Client: Which surface does this nanobody cover on its target, a P-II family nitrogen regulator?

The target is: MKLIIAIIRPEKLPDVKKALLDADVFRMTASNCIGSGEQKGYLEEYRGVIHEVRLLKKVRLEMAVNDSFVKTTVDAIIQGARTGSIGDGKIFILPLEEAIRIRTGERGVNAIGGASKEASKIQKKKPVEDRSMPGG

The starting binder is: QVQLAESGGGLVQPGGSLRLSCSASGGDFIAYSMGWYRQAPGKQRELVASILGYKSRLTNYADSVKGRFTISRDNVEKRVYLEMNNLKPEDTAVYYCNALKDGVDYWGQGTQVTVSS

Computed backbone of the complex, before any changes:
């Protein structure tokens, strides 16, 4: 299990969501944030003095995924978020020691299910897409 | 790994049309997300259009080209295309074919597009 954190341009959120949904990664949490990086920020004027604002608006996406979905998730984020310019953001991939579904107490892979399905799943699974993935 | 070769660039008048083509060899073409990027002199390389991998035809466009440019792929011939209509001087750049898999980018050599009177 991995926790994927993406810091992206706010205007790219629709494109990233579209790419993630196409890759069957539809459980995500988004939050507005401000951050600094190589992008300098913008100039603003106050009482006739120009100064640089160092922090810029960003969106933070969080996705817990099973290991078989990590590469697909990364590709989808890059495809949706990339402009080629400074300030496109970063993707962080962290090991996820444990996940617990609050409603049921389910742990690990089962706690983050619904977005991750194995190729050999029994046909009784319902319209949530059955995605085949190469085994890890 | 995958090797990419672009063609179809050239000189065109404003309002004109061009079709870029990219051939891919090596690797499993249908596993790659494909795209077109461009770089004008003194500018950073920017995404123009992308088309996601095997089971998806989901496309993404830069705002500056929406409604004018169309990306498509032919998985049998292992080619990706960019139809460029209503070209503007601002579209002048070197255009690069891109393939993305497992967070790794592969690039073609580029083809020049010049939009000028």
């Amino acid at each position: 299990m991995k926790l994927i954190i993406a810091i992206i341009r706010p205007e790219k959120l629709p494109d990233v969501k579209k790419a993630l949904l196409d890759a069957d990664v539809f459980r995500m949490t988004a939050s507005n944030c401000i951050g600094s990086g190589e992008q300098k920020g913008y100039l603003e004027e106050y009482r006739g003095v120009i100064h640089e604002v160092r922090l810029l608006k960003k969106v933070r996406l969080e996705m817990a995924v099973n290991d078989s979905f990590v590469k697909t998730t990364v590709d989808a984020i890059i495809q949706g978020a990339r402009t080629g310019s400074i300030g496109d953001g970063k993707i962080f991939i962290l090991p996820l020691e444990e996940a617990i579904r609050i409603r049921t107490g389910e742990r690990g892979v089962n706690a983050i299910g619904g977005a991750s399905k194995e190729a050999s799943k029994i046909q009784k699974k319902k319209p949530v897409e059955d995605r085949s993935m190469p085994g890890g | 790994q995958v090797q990419l070769a672009e063609s179809g660039g050239g000189l065109v008048q404003p309002g004109g049309s061009l079709r870029l083509s990219c051939s891919a060899s090596g690797g499993d073409f249908i596993a790659y997300s494909m795209g077109w990027y461009r770089q004008a002199p003194g500018k950073q390389r920017e995404l123009v259009a992308s088309i996601l991998g095997y089971k998806s035809r989901l496309t993404n466009y830069a705002d500056s080209v929406k409604g004018r440019f169309t990306i498509s792929r032919d998985n049998v011939e292992k080619r990706v295309y960019l139809e460029m209509n209503n070209l503007k001087p601002e579209d002048t750049a070197v255009y690069y074919c891109n393939a993305l898999k497992d967070g790794v980018d592969y690039w073609g050599q580029g083809t020049q597009v010049t939009v000028s009177s």

Consultant: It covers two helices and an adjoining loop. Numbering each chain sequentially, without an antibody scheme, the binder's CDR2 meets target Lys18, Ala19, Asp22 and Gln79, while CDR3 meets Lys71, Asp75, Ile78 and Arg82. All structures and outcomes here are computed, not measured.

Client: What is your estimate for mutating binder leucine 52 to asparagine, asparagine 98 to glutamate and glycine 103 to arginine?

Consultant: Binding weakens, by this estimate. Leu52 in CDR2 rests against target Ala19 and Gln79. In CDR3, Asn98 grazes target Arg82 and Gly103's backbone hydrogen-bonds to target Asp75. The variant has no reliable pose, so lost nonpolar contact at 52 is only a possible cause.

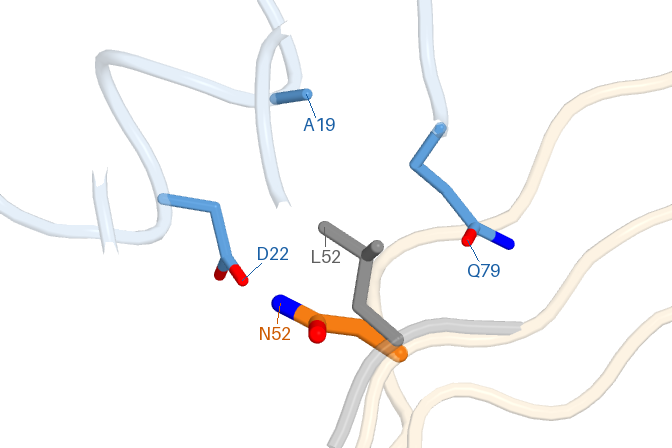
Leucine 52 to asparagine, overlaid on the earlier pose near target Ala19, Asp22 and Gln79, with the old side chain gray, the new orange and the target blue. These views use one predicted model apiece and draw its polar contacts as dashes; a bond that most other predictions lack is treated as absent in the text.

Client: Does leucine 100 to arginine with glycine 103 to methionine bind less or more avidly than the starting design?

Consultant: Less avidly, as predicted. Leu100 in CDR3 lies against target Asp75 and Ile78, and a charged replacement may suit that isoleucine poorly. Without a dependable pose, neither mutation can be singled out.

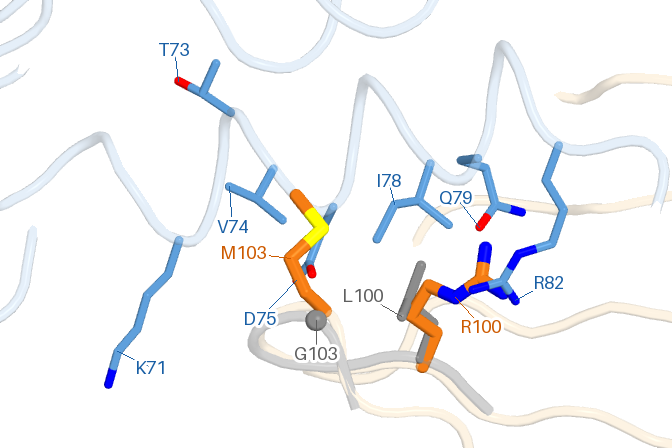
Leucine 100 to arginine and glycine 103 to methionine, overlaid on the earlier pose near target Asp75 and Ile78.

Client: If we introduce tyrosine 54 to glycine and leucine 58 to alanine, should the binder improve?

Consultant: Yes, a large improvement is expected, making this the current lead. Position 54 has no steady contact either way. Ala58 keeps Leu58's contact with target Lys18 and Asp22, loses Ala19, and adds backbone hydrogen bonds to Asp22 and Gln79. Framework Asn60 gains hydrogen bonds to target Lys12 and Arg82's backbone. Smaller side chains may let CDR2 settle closer.

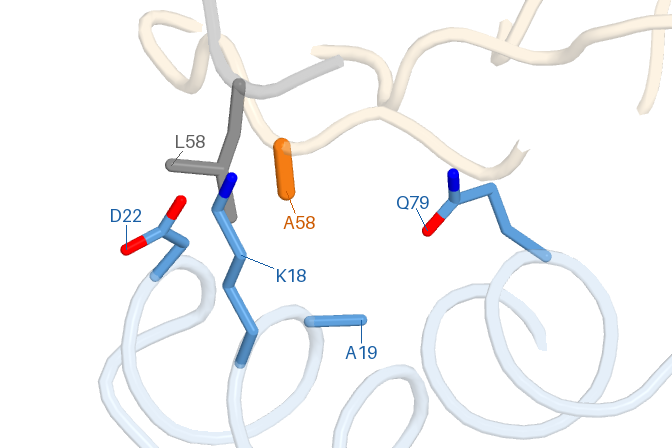
Leucine 58 to alanine, with target Lys18, Ala19, Asp22 and Gln79.

Client: Rate leucine 52 to isoleucine with threonine 59 to asparagine.

Consultant: Very harmful, most likely. Leu52 now contacts target Ala19, Ala76 and Gln79, whereas Thr59 only skims the surface. Isoleucine stays nonpolar but branches nearer the backbone, which might fit badly, though the variant's placement is too uncertain to tell.

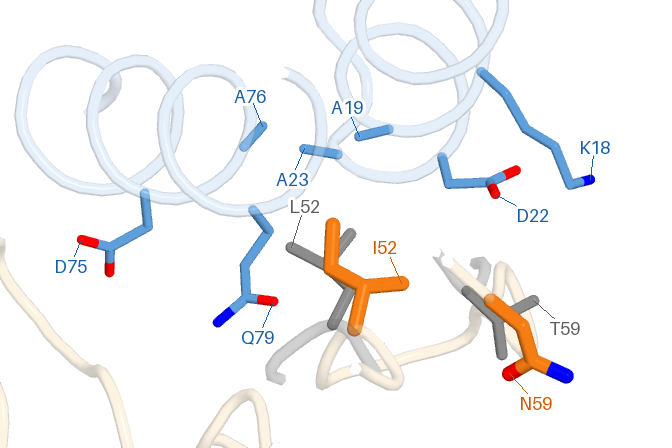
Leucine 52 to isoleucine and threonine 59 to asparagine, near target Lys18, Ala19, Ala76 and Gln79.

Client: Would aspartate 102 to methionine with aspartate 105 to glutamate strengthen, weaken or preserve binding?

Consultant: Weaken it greatly, by this estimate. These CDR3 aspartates form salt bridges, Asp102 with target Lys71 and Asp105 with target Arg82. Methionine removes one charge and glutamate extends the other's reach. No trustworthy pose emerges to show which matters.

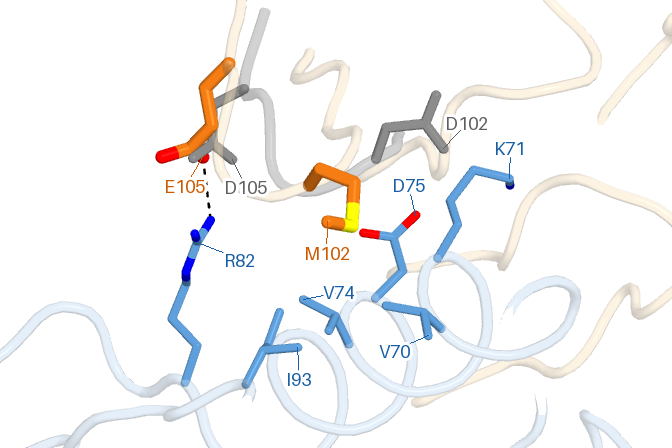
Aspartate 102 to methionine and aspartate 105 to glutamate, near target Lys71, Asp75 and Arg82.

Client: How avidly does leucine 100 to valine with aspartate 102 to glutamate bind, compared with the current lead?

Consultant: Far less avidly in the prediction, and the pose is unresolved. Both mutations keep their chemistry but change length, so the fit against target Ile78 and Lys71 may depend on reach.

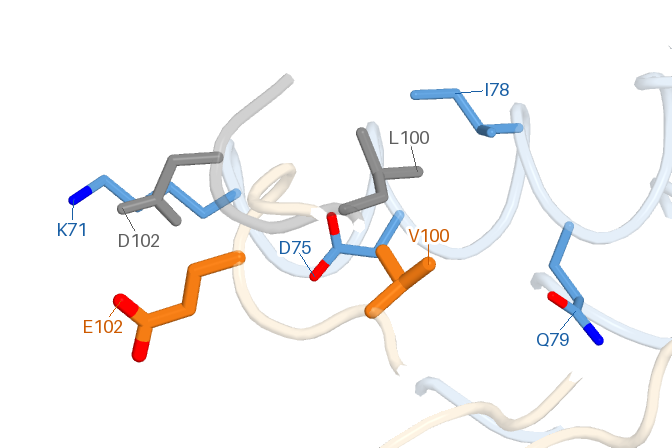
Leucine 100 to valine and aspartate 102 to glutamate, near target Lys71, Asp75 and Ile78.

Client: Should we expect improvement from isoleucine 51 to methionine, leucine 100 to alanine and aspartate 102 to asparagine?

Consultant: No, expect a steep decline. Ile51 in CDR2 only brushes target Gln79. Alanine offers target Ile78 less surface, and asparagine cannot form a salt bridge with Lys71. These are inferences, since the model cannot place the variant with confidence.

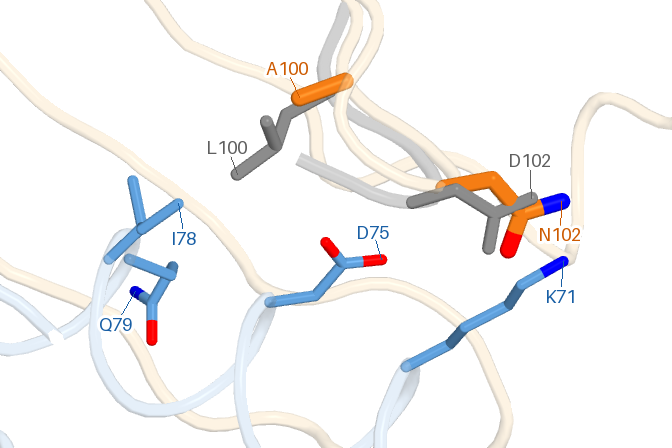
Leucine 100 to alanine and aspartate 102 to asparagine, overlaid on the earlier pose near target Lys71, Asp75 and Ile78.

Client: How do you rate serine 33 to isoleucine with glycine 103 to glutamate?

Consultant: Neutral, most likely, so the current lead stays. In CDR1, Ile33 leans on target Asp75 and Gln79, where serine only grazed Gln79. Glu103 keeps the backbone bond and reaches target Val74, but brings negative charge near Asp75. Binder Asp102 also loses its salt bridge, so gains and losses may cancel.

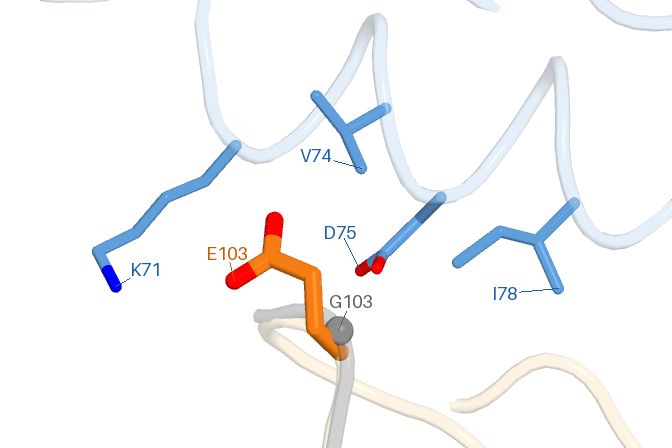
Glycine 103 to glutamate, with target Lys71, Val74, Asp75 and Ile78.

Client: What is your estimate for aspartate 28 to isoleucine, leucine 52 to phenylalanine and serine 56 to alanine?

Consultant: Binding strengthens, by this estimate, and this becomes the current lead. Phe52 gives up target Ala19, keeps Ala76 and Gln79, and adds Asp22, Ala23 and Asp75, its broad ring spanning both helices. Ala56 trades serine's hydrogen bond to target Asp22 for a backbone one, and binder Lys55 and Arg57 also gain backbone bonds there. Position 28 in CDR1 makes no steady contact. The mutations share the credit.

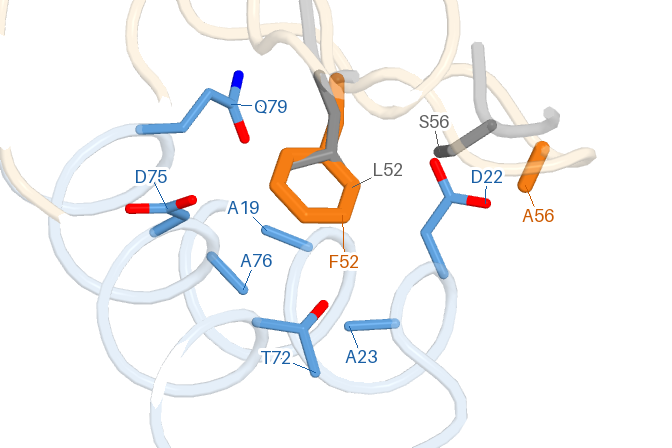
Leucine 52 to phenylalanine and serine 56 to alanine, with target Asp22, Ala23, Asp75, Ala76 and Gln79.

Client: Is arginine 57 to lysine with glycine 103 to alanine a less or more avid binder?

Consultant: More avid, as modelled, and it takes over as the current lead. Both positions keep their backbone bonds, 57 to target Asp22 and 103 to Asp75, while binder Leu100 loses touch with Asp75. Alanine might stiffen CDR3, but the contacts don't explain the gain.

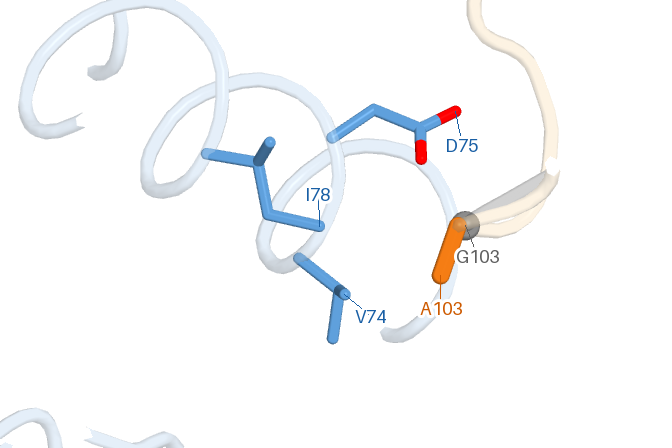
Glycine 103 to alanine, with target Val74, Asp75 and Ile78.

Client: Would serine 50 to alanine, glycine 54 to serine and lysine 55 to asparagine improve the binder?

Consultant: No, a large decline is expected. In CDR2, Ala50 loses serine's hydrogen bonds to target Gln79. Gly54's backbone bonds to target Asp22 in the current lead, but Ser54 hardly reaches it. Asn55 does hydrogen-bond to Asp22, yet binder Ala56 and Lys57 lose their backbone bonds, suggesting a reshaped loop.

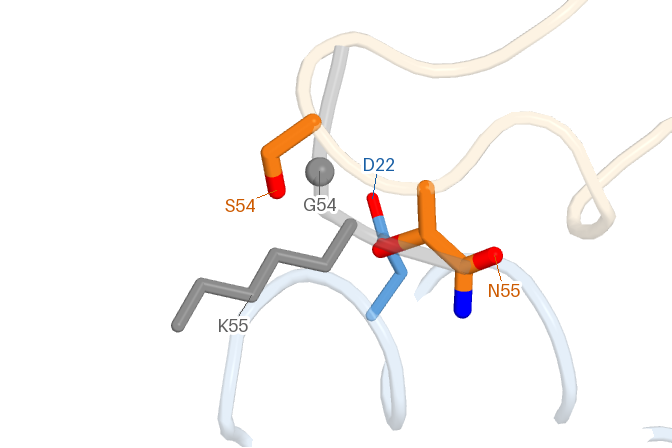
Glycine 54 to serine and lysine 55 to asparagine near target Asp22, with the old binder overlaid on the new pose.

Client: Rate lysine 55 to arginine, threonine 59 to isoleucine and aspartate 102 to serine.

Consultant: Harmful, most likely. Arg55 gains a salt bridge with target Asp24, but the backbone bonds from 54 and 55 to Asp22 disappear. Position 59 stays peripheral. Ser102 keeps its backbone bond to target Asp75 and removes a like charge nearby, but forfeits the Lys71 salt bridge. The losses apparently outweigh the gains.

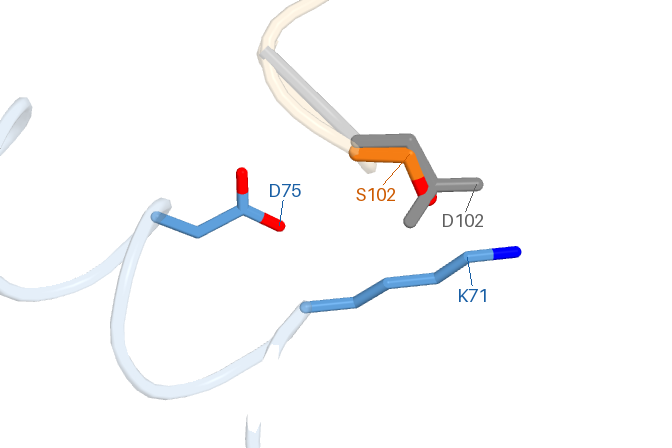
Aspartate 102 to serine, with target Lys71 and Asp75.

Client: Does glycine 54 to serine with aspartate 105 to valine strengthen, weaken or preserve binding?

Consultant: It weakens it sharply, by this estimate. Ser54 loses the bond to target Asp22, and Val105 touches target Arg82 without pairing with its charge. Framework Tyr37 and Leu47 also lose hydrogen bonds to target Arg82 and Thr83, respectively.

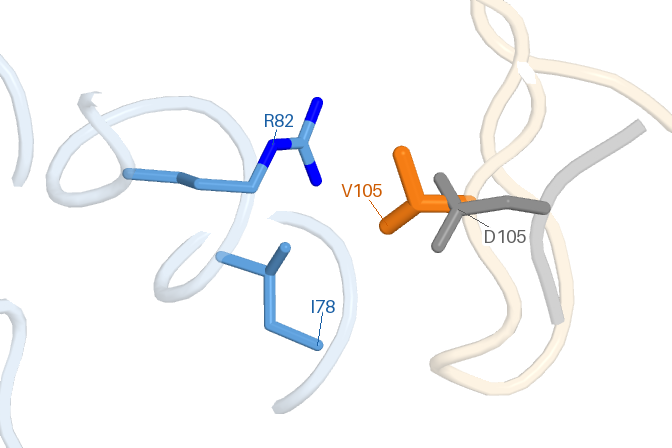
Aspartate 105 to valine, with target Ile78 and Arg82.

Client: Does serine 50 to threonine with glycine 54 to aspartate bind less or more avidly?

Consultant: Far less avidly, in the model. Thr50 keeps the hydrogen bonds to target Gln79 and adds nonpolar contact. Asp54 has no steady contact, and binder Lys55 exchanges its backbone bond to target Asp22 for a salt bridge with Asp24. Position 54 seems the likelier cause.

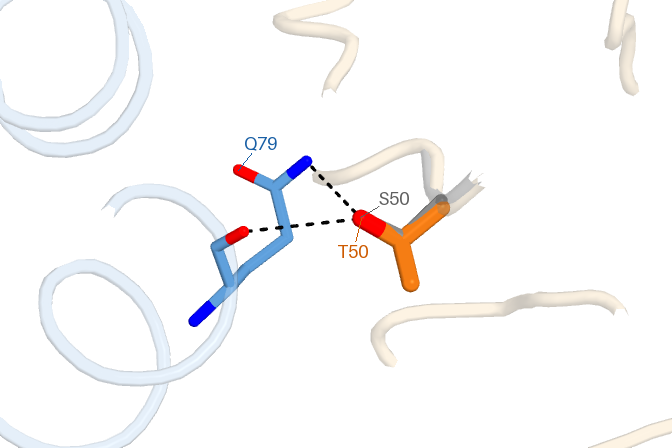
Serine 50 to threonine, with target Gln79.

Client: If we introduce glycine 54 to arginine and aspartate 105 to glutamate, should we expect improvement?

Consultant: No, expect a large decline. Glu105 keeps the salt bridge to target Arg82. Arg54 only grazes target Asp22 despite its opposite charge, and the backbone bonds from 54, 56 and 57 vanish. Neutral, acidic and basic replacements all lose Gly54's bond, suggesting the turn needs glycine's backbone freedom, though none is tested alone.

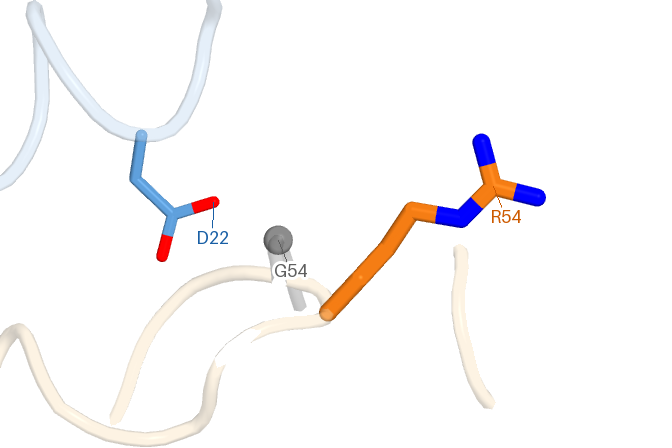
Glycine 54 to arginine, with target Asp22.

Client: Which design is best overall?

Consultant: The current lead, with Ile28, Phe52, Gly54, Ala56, Lys57, Ala58 and Ala103. It has a confident modelled interface and is predicted to bind far better than the start.

Its sequence is: QVQLAESGGGLVQPGGSLRLSCSASGGIFIAYSMGWYRQAPGKQRELVASIFGGKAKATNYADSVKGRFTISRDNVEKRVYLEMNNLKPEDTAVYYCNALKDAVDYWGQGTQVTVSS

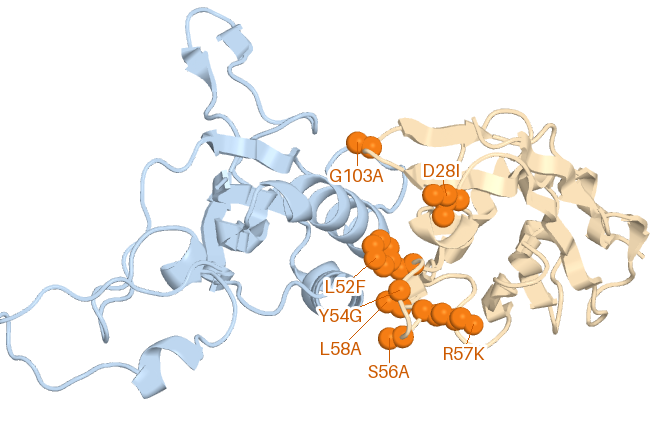
The final complex, with the target pale blue, the binder pale orange and side chains that differ from the start as orange spheres.

Client: What does this target want from a binder?

Consultant: The predictions favor a CDR2 whose backbone wraps around target Asp22, with glycine at 54 and small residues at 56 and 58. They favor an aromatic ring at 52 spanning the helices, and a hydroxyl at 50 for target Gln79. In CDR3, they favor Leu100 against target Ile78, Ala103 beside Asp75, and aspartates at 102 and 105 for Lys71 and Arg82. Framework Tyr37, Leu47 and Asn60 hold the target's loop.

Avoid replacing Gly54, Leu100 or Asp102, or trading backbone bonds to target Asp22 for a salt bridge with Asp24. Every variant combines mutations, so these single-position preferences remain inferences.